Designing a minibinder against IscR

The only tryptophan in the target, the HTH-type transcriptional regulator IscR from Novimethylophilus sp., lies in a largely nonpolar binding site bordered by charged residues. A 73-residue minibinder lays its first helix across this site, with its second helix alongside. All structures and binding outcomes here are a computer model's predictions, not measurements.

Target sequence: MLISRTSQYAIQAMIYIGMQKEGVCAMNSEIASQIGLPPKYLAKVLQILCRGGLLVSQRGRYGGFSLREPSEDINLLKVLSIIEGREFREDCLLGLKQCEDKTACPVHQEWGAIRTEIAEMLRSQNLATFAIAVGEGKYRLTDVSLGTGRT

Starting binder: SKKNPLRNHKLIRKLIKKAQKKILKFIKKQIKKRKDKGDKKMLRRIKDYLRKKMDDFIDKKEVERLIKIIEKA

The predicted pose of the binder on its target:
Amino acid sequence: MLISRTSQYAIQAMIYIGMQKEGVCAMNSEIASQIGLPPKYLAKVLQILCRGGLLVSQRGRYGGFSLREPSEDINLLKVLSIIEGREFREDCLLGLKQCEDKTACPVHQEWGAIRTEIAEMLRSQNLATFAIAVGEGKYRLTDVSLGTGRT
Amino acid sequence: SKKNPLRNHKLIRKLIKKAQKKILKFIKKQIKKRKDKGDKKMLRRIKDYLRKKMDDFIDKKEVERLIKIIEKA
């Protein structure tokens, strides 16, 4: 399975949302600006994450998106699985609708070991790890990153 | 100066690139096997996959290099 561009943006969005203070939602436009992604494209990604049970969407003045679960309970493999769906766990590497003879295909057999390695890499990383690093002041704040003191 | 408050995106990008490197290394191994066997059908399938998925890979230069290897076969 390939880690798609959509999954890459979903992971970035999830981390940004998880960095917000408890009870604070992030708006689609705010997230899109921070990630550098068109707002309409991000909206589709966030809807998938909501349907997958990782995000809650709220309307209104203080609305936006927030995590449904604590950030420490959300690993990157969970995010990937929701975006890529069932095909991530069961598909041939090449993404063919009809994987040729699965039992005789060396690509399919050897891929399983590689998929397991990638899954372990992603499962060992959760959203709280990155949020903790920001909370400890190890990363630049938005106002510092502007460099000129202008907003 | 950097404007990105998500300094973590570089770390996440490196993780994703590392995972994708495992995928590309495996594909490179398969290209070599199929070239040695003269399996032109599978080489074409691998090339078509790489072209279709080019935008998903962070290391686009490596994808291009692999496609060129197939085209020389």

Each variant is made from, and compared with, the best design so far, and its changes are dropped unless described as kept. Changed residues belong to the binder, and the residues they touch belong to the target.

1. Q: Phe26, in the first helix, rests against target Leu93, Glu110, Trp111 and Ile114. What does changing Phe26 to Tyr do?

A: The change is predicted to be tolerated. The ring retains its partners and adds a hydrogen bond to the Val107 backbone, but the binder shifts and loses its Lys33 salt bridge to target Glu110, perhaps cancelling the gain.

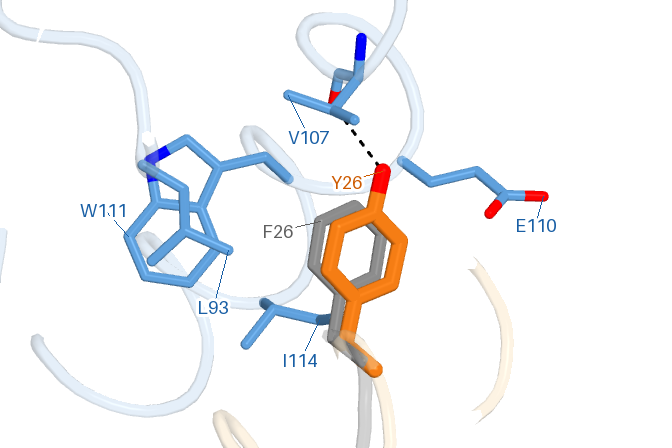
Phe26 to Tyr near target Leu93, Val107 and Trp111, with the old side chain gray, the new one orange and target residues blue. The close-ups each come from a single predicted structure, whose polar contacts are dashed; only those that persist from model to model count as bonds in the text.

2. Q: Asp56, in the second helix, touches target Leu2 and Ser4 and hydrogen-bonds with Arg5 and Gln8. What follows from Asp56 to Glu?

A: The variant underperforms in silico. Glu retains only the Leu2 contact, and binder Gln20 loses its hydrogen bond to target Ile3. The charge is unchanged, so the extra length probably spoils the fit.

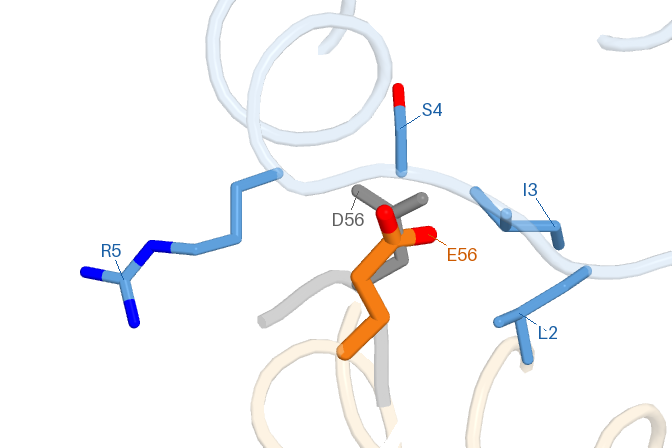
Asp56 to Glu beside target Leu2, Ser4 and Arg5.

3. Q: Ile12, in the first helix, contacts target Ile15 and Phe130. How does Ile12 to Leu compare?

A: It is expected to enhance affinity and is kept. Leu stays against Phe130 and trades Ile15 for Ile11 as the binder shifts. Branching farther from the backbone may suit both this nonpolar patch and the helix.

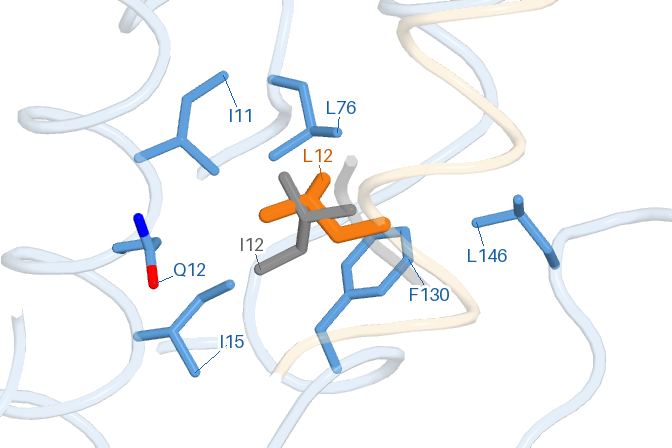
Ile12 to Leu among target Ile11, Ile15 and Phe130.

4. Q: Leu12 touches target Ile11 and Phe130, while Ala19, along the same helix, touches Ile118 and Met121. What about Leu12 to Ile with Ala19 to Val?

A: The pair makes a poorer predicted binder. Ile12 returns to Ile15, and Val19 gains Ile3 but loses Met121. Undoing the previous gain could account for this, so the valine's effect is unclear.

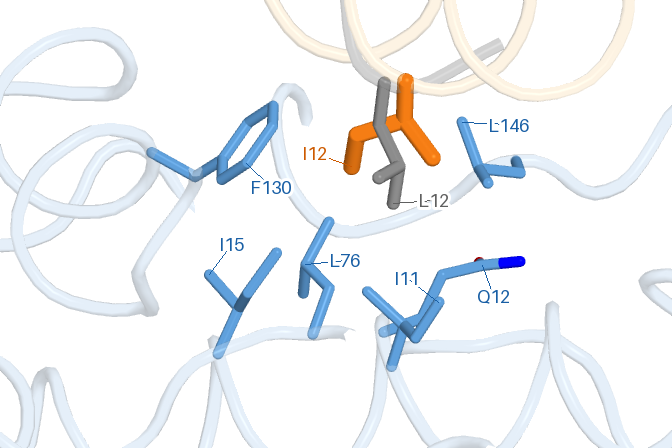
Leu12 to Ile among target Ile11, Ile15 and Phe130.

5. Q: Lys10, in the first helix, has no lasting target contact. Does Lys10 to Arg matter?

A: Predicted binding is about the same. Arg only grazes Tyr139, and exchanging positive side chains at the margin probably alters little.

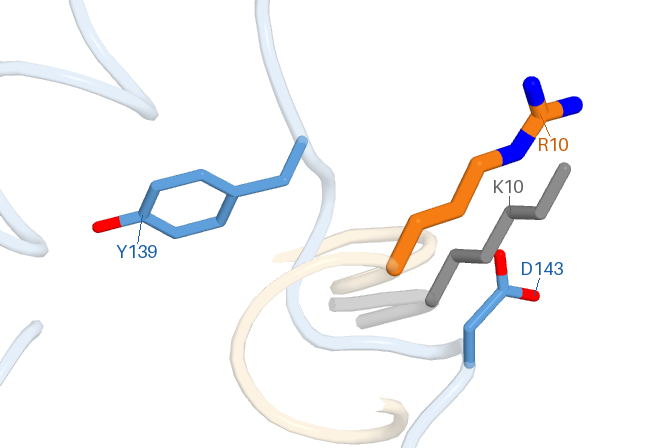
Lys10 to Arg near target Tyr139 and Asp143.

6. Q: Gln20, in the first helix, hydrogen-bonds to the target's Ile3 backbone, and loop residue Ile58 brushes Gln8. What happens with Gln20 to Glu and Ile58 to Glu?

A: Together they are expected to reduce affinity. Glu58 forms a salt bridge with Arg5, but Glu20 makes no stable contact. Unlike glutamine, a charged glutamate cannot donate a hydrogen bond, a plausible cause, though neither change is tested alone.

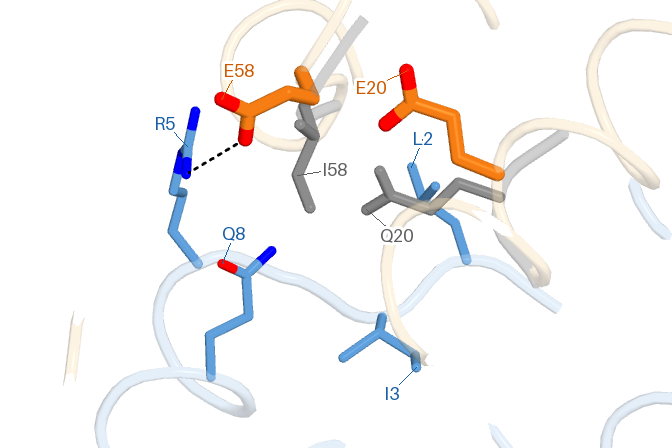
Gln20 to Glu and Ile58 to Glu near target Ile3, Arg5 and Gln8.

7. Q: Loop residue Leu6 lies against target Gln8 and Gln12, and Asp56 engages Leu2, Ser4, Arg5 and Gln8. How does Leu6 to Arg with Asp56 to Glu fare?

A: This is expected to be a much weaker binder. Arg6 finds no steady partner, and Glu56 again holds only Leu2. The drop exceeds that of Glu56 alone in variant 2, suggesting that losing the leucine adds to the cost.

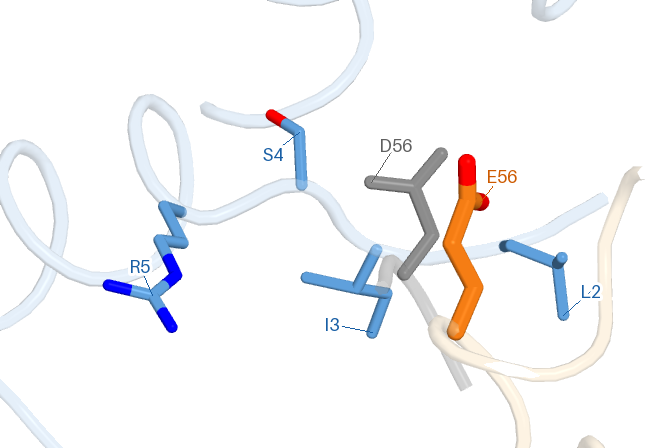
Asp56 to Glu beside target Leu2, Ser4 and Arg5.

8. Q: Ala19 sits against target Ile118 and Met121. What is the effect of Ala19 to Thr?

A: The variant performs about equally in silico. Thr retains both contacts and reaches Ile3 as the binder shifts. There seems to be room for a slightly larger side chain, but no reward.

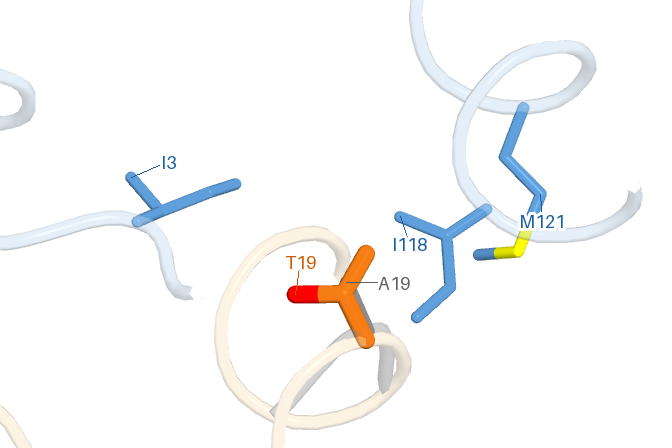
Ala19 to Thr among target Ile3, Ile118 and Met121.

9. Q: Lys14, in the first helix, has no consistent target partner. What comes of Lys14 to Tyr?

A: The change is predicted to be damaging. Tyr finds no partner either, and binder His9 loses a hydrogen bond to target Gln12. Contacts at position 14 do not explain the result.

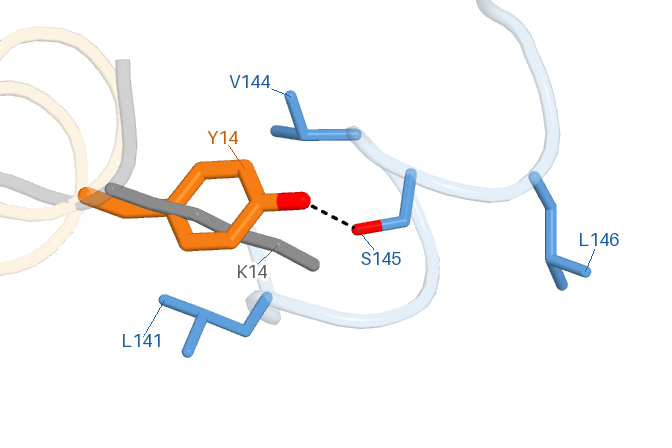
Lys14 to Tyr with target Leu141, Val144 and Leu146.

10. Q: Leu15, in the first helix, touches target Gln125. How does Leu15 to Phe perform?

A: It outperforms the best design so far in silico and is kept. Phe still touches Gln125 and also reaches Leu76, Met121, Leu122 and Phe130. The larger ring probably fills a hydrophobic pocket that leucine leaves partly empty.

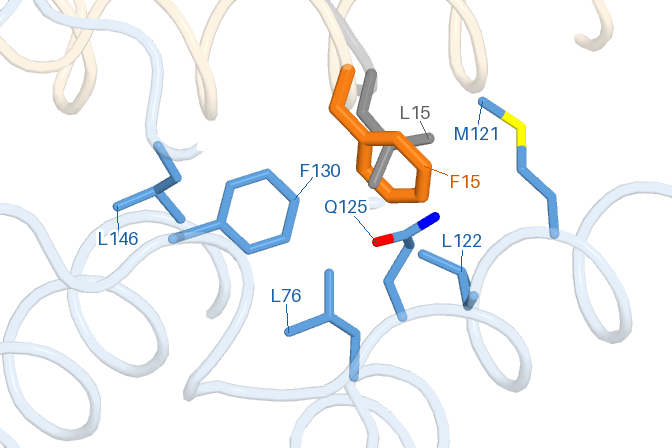
Leu15 to Phe among target Leu76, Met121, Leu122, Gln125 and Phe130.

11. Q: Loop residue Arg7 skims target Tyr9, Ile35 and Gly36. What does Arg7 to Ile bring?

A: Expected affinity hardly moves. Ile meets Ile15 and Met19, but binder Lys3 and Pro5 lose their hold on target Arg5. The loop seems to exchange one comparable arrangement for another.

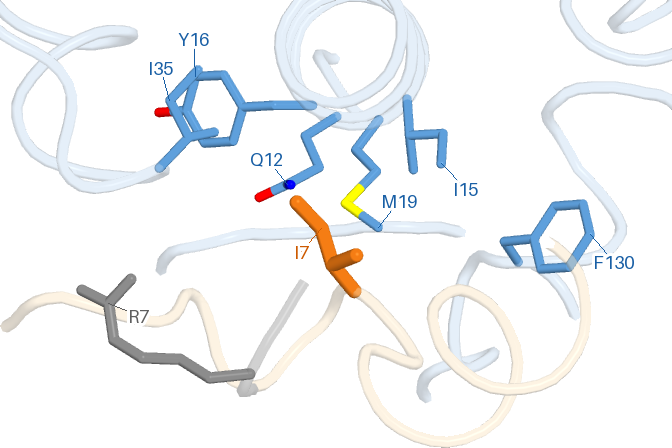
Arg7 to Ile near target Ile15, Met19 and Ile35, with the old binder overlaid on the new pose.

12. Q: Ile16, in the first helix, nestles against target Ile3 and Gln8. What is the outcome of Ile16 to Glu?

A: The result is a far poorer predicted binder. The binder shifts, and Glu instead touches Met1, Leu2 and Leu146, hydrogen-bonding to the Leu2 backbone. That probably cannot repay lost hydrophobic packing and a charge among nonpolar neighbors.

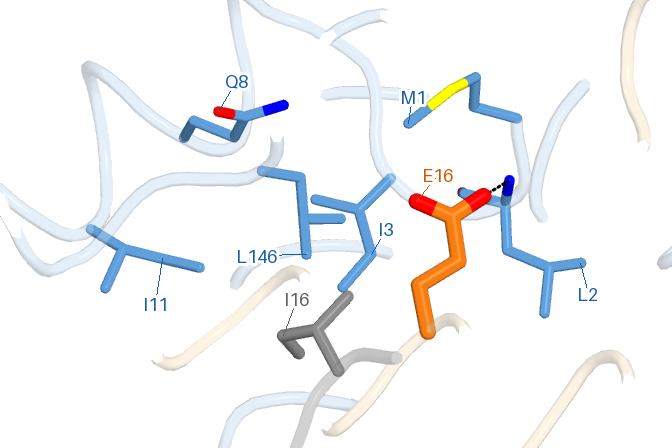
Ile16 to Glu near target Met1, Leu2, Ile3 and Gln8.

13. Q: Ile23, in the first helix, contacts target Leu2, Trp111 and Ile118, while Ile46, in the second, just reaches Leu94. What do Ile23 to Glu and Ile46 to Phe do together?

A: The combination is predicted to be advantageous, and both changes are kept. Glu23 lies against Leu93 and Trp111, Phe46 settles onto Leu94, and several binder residues leave target Leu2 as Tyr49 gains Met1. Better cover of Leu94 may help, and the contacts show no clear benefit from the charge, but neither change can be credited separately.

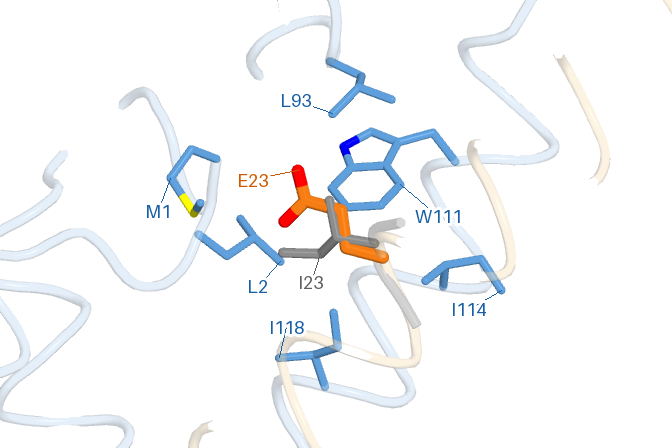
Ile23 to Glu near target Leu2, Leu93, Trp111 and Ile118.

14. Q: Arg7 still lightly touches target Tyr9, Ile35 and Gly36. How about Arg7 to Tyr?

A: It is predicted to be tolerated. Tyr has no lasting contact, and the shifted loop leaves target Arg5 while binder Asn8 bonds to the Phe130 backbone. As with isoleucine, this side chain appears to matter little.

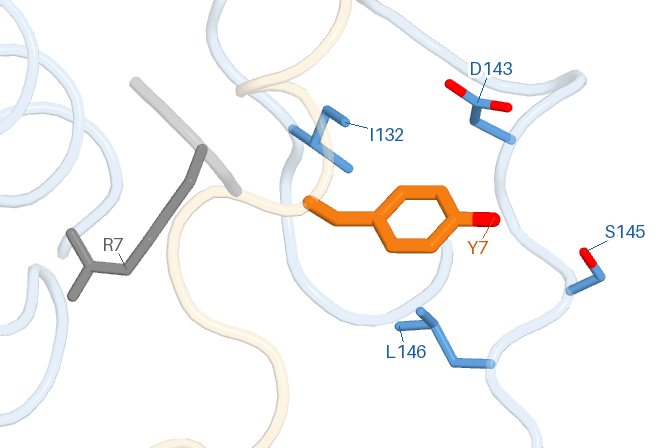
Arg7 to Tyr with target Ile132, Asp143 and Leu146, the old binder overlaid on the new pose.

15. Q: Lys22, in the first helix, forms a salt bridge with target Glu117 and touches Ile118 and Met121. Tyr49, in the second, covers Met1, Leu93 and Leu94 and hydrogen-bonds to the Met1 backbone. What follows from Lys22 to Asn with Tyr49 to Asn?

A: The variant is expected to be a weaker binder. Asn22 retains only Ile118, and Asn49 only Leu94. Short, neutral side chains give up the salt bridge and the ring's packing, and either loss could be responsible.

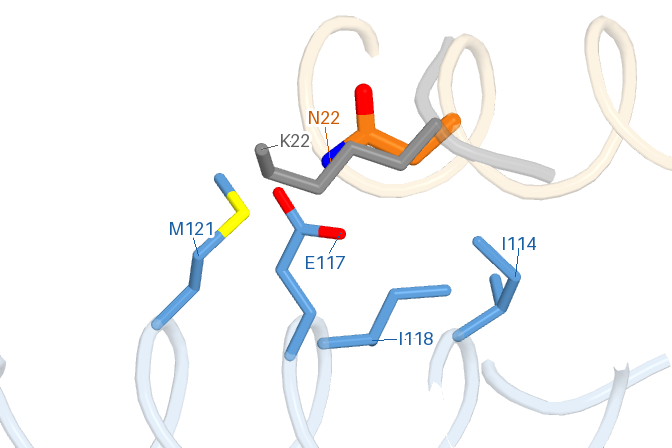
Lys22 to Asn near target Glu117, Ile118 and Met121.

16. Q: Tyr49 spans target Met1, Leu93 and Leu94, and Ile58 brushes Gln8. How does Tyr49 to Glu with Ile58 to Gly compare?

A: It underperforms in silico. Glu49 touches Leu94 and Leu96 but leaves Met1 and Leu93, and Gly58 has no steady contact. An acid probably suits these leucines poorly, although glycine's flexibility may also contribute.

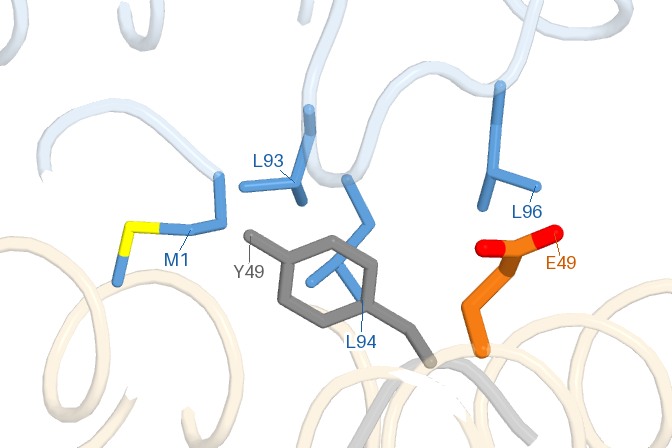
Tyr49 to Glu near target Met1, Leu93, Leu94 and Leu96.

17. Q: Arg45, in the second helix, leans on target Leu96. What does Arg45 to Asn do?

A: No real change in affinity is expected. Asn retains the Leu96 contact, which apparently needs neither arginine's length nor its charge.

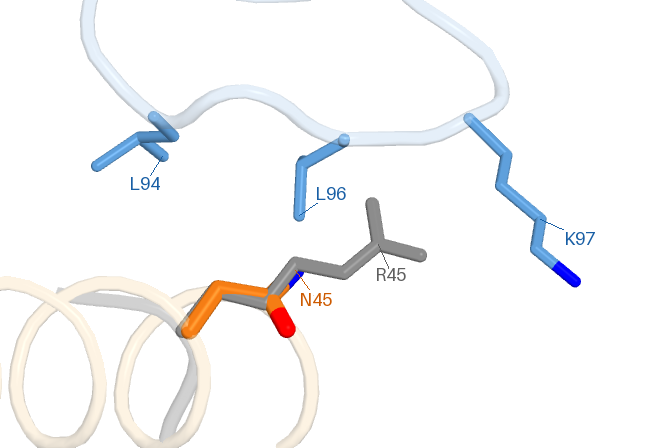
Arg45 to Asn near target Leu94, Leu96 and Lys97.

18. Q: Phe46 rests on target Leu94, and loop residue Phe57 on Met1. What happens with Phe46 to Glu and Phe57 to Asp?

A: The pair is predicted to be severely damaging. The model cannot place the binder reliably, so new contacts are unknown. Replacing both rings with acids may disrupt the interface, the binder's own fold, or both.

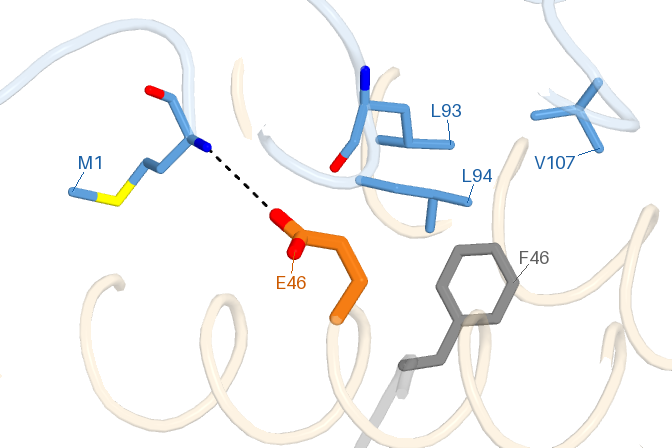
Phe46 to Glu with target Met1, Leu93, Leu94 and Val107.

19. Q: Loop residue Lys3 hydrogen-bonds through its backbone to target Arg5. What is the effect of Lys3 to Pro?

A: The change is neutral in silico. Pro preserves the bond, presumably because it does not involve the side chain.

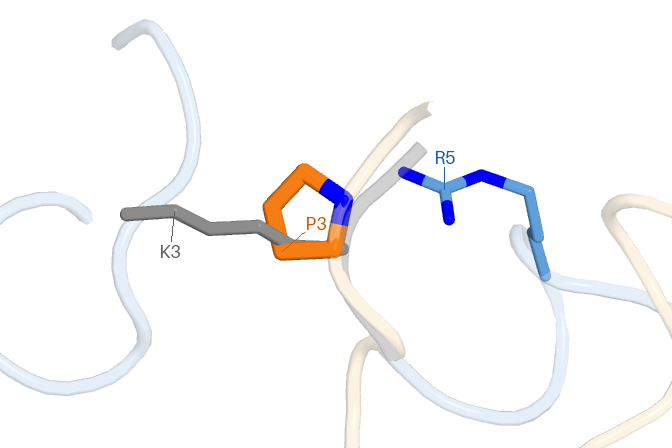
Lys3 to Pro beside target Arg5.

The best design overall is variant 13, which carries Ile12 to Leu, Leu15 to Phe, Ile23 to Glu and Ile46 to Phe. It is a far better predicted binder than the starting design, with a confidently modelled interface.

Final binder: SKKNPLRNHKLLRKFIKKAQKKELKFIKKQIKKRKDKGDKKMLRRFKDYLRKKMDDFIDKKEVERLIKIIEKA

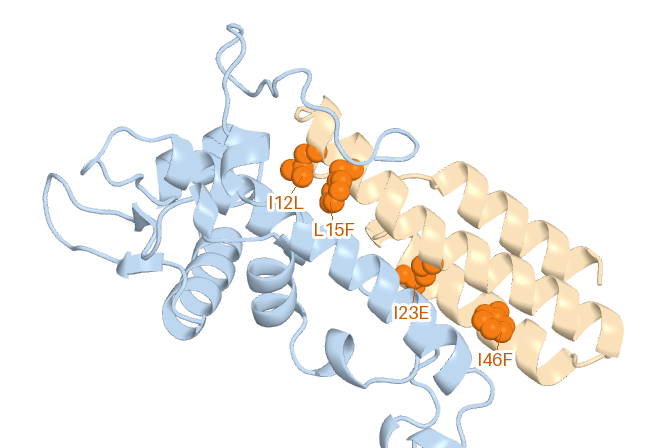
The final complex, with the target pale blue, the binder pale orange and side chains that differ from the start as orange spheres.

What does this target want from a binder? The predictions favor a nonpolar face on the first helix: leucine at 12 against target Ile11 and Phe130, phenylalanine at 15 in the pocket by Leu76 and Leu122, and isoleucine at 16 against Ile3. A small residue suffices at 19, and either phenylalanine or tyrosine fits at 26 beside target Trp111. Binder Phe46, Tyr49 and Phe57 cover target Leu94, Leu93 and Met1, though their support comes from paired changes, as does that for binder Glu23.

Among polar contacts, the predictions favor the short Asp56 against the target's N-terminal backbone and, less certainly, Gln20 bonding to target Ile3 and Lys22 pairing with target Glu117. Binder positions 3, 7, 10 and 45 accept the changes tried. The predictions argue against an acid at 16, a longer acid at 56, tyrosine at 14, and replacing the aromatic rings at 46, 49 and 57 with polar or charged side chains.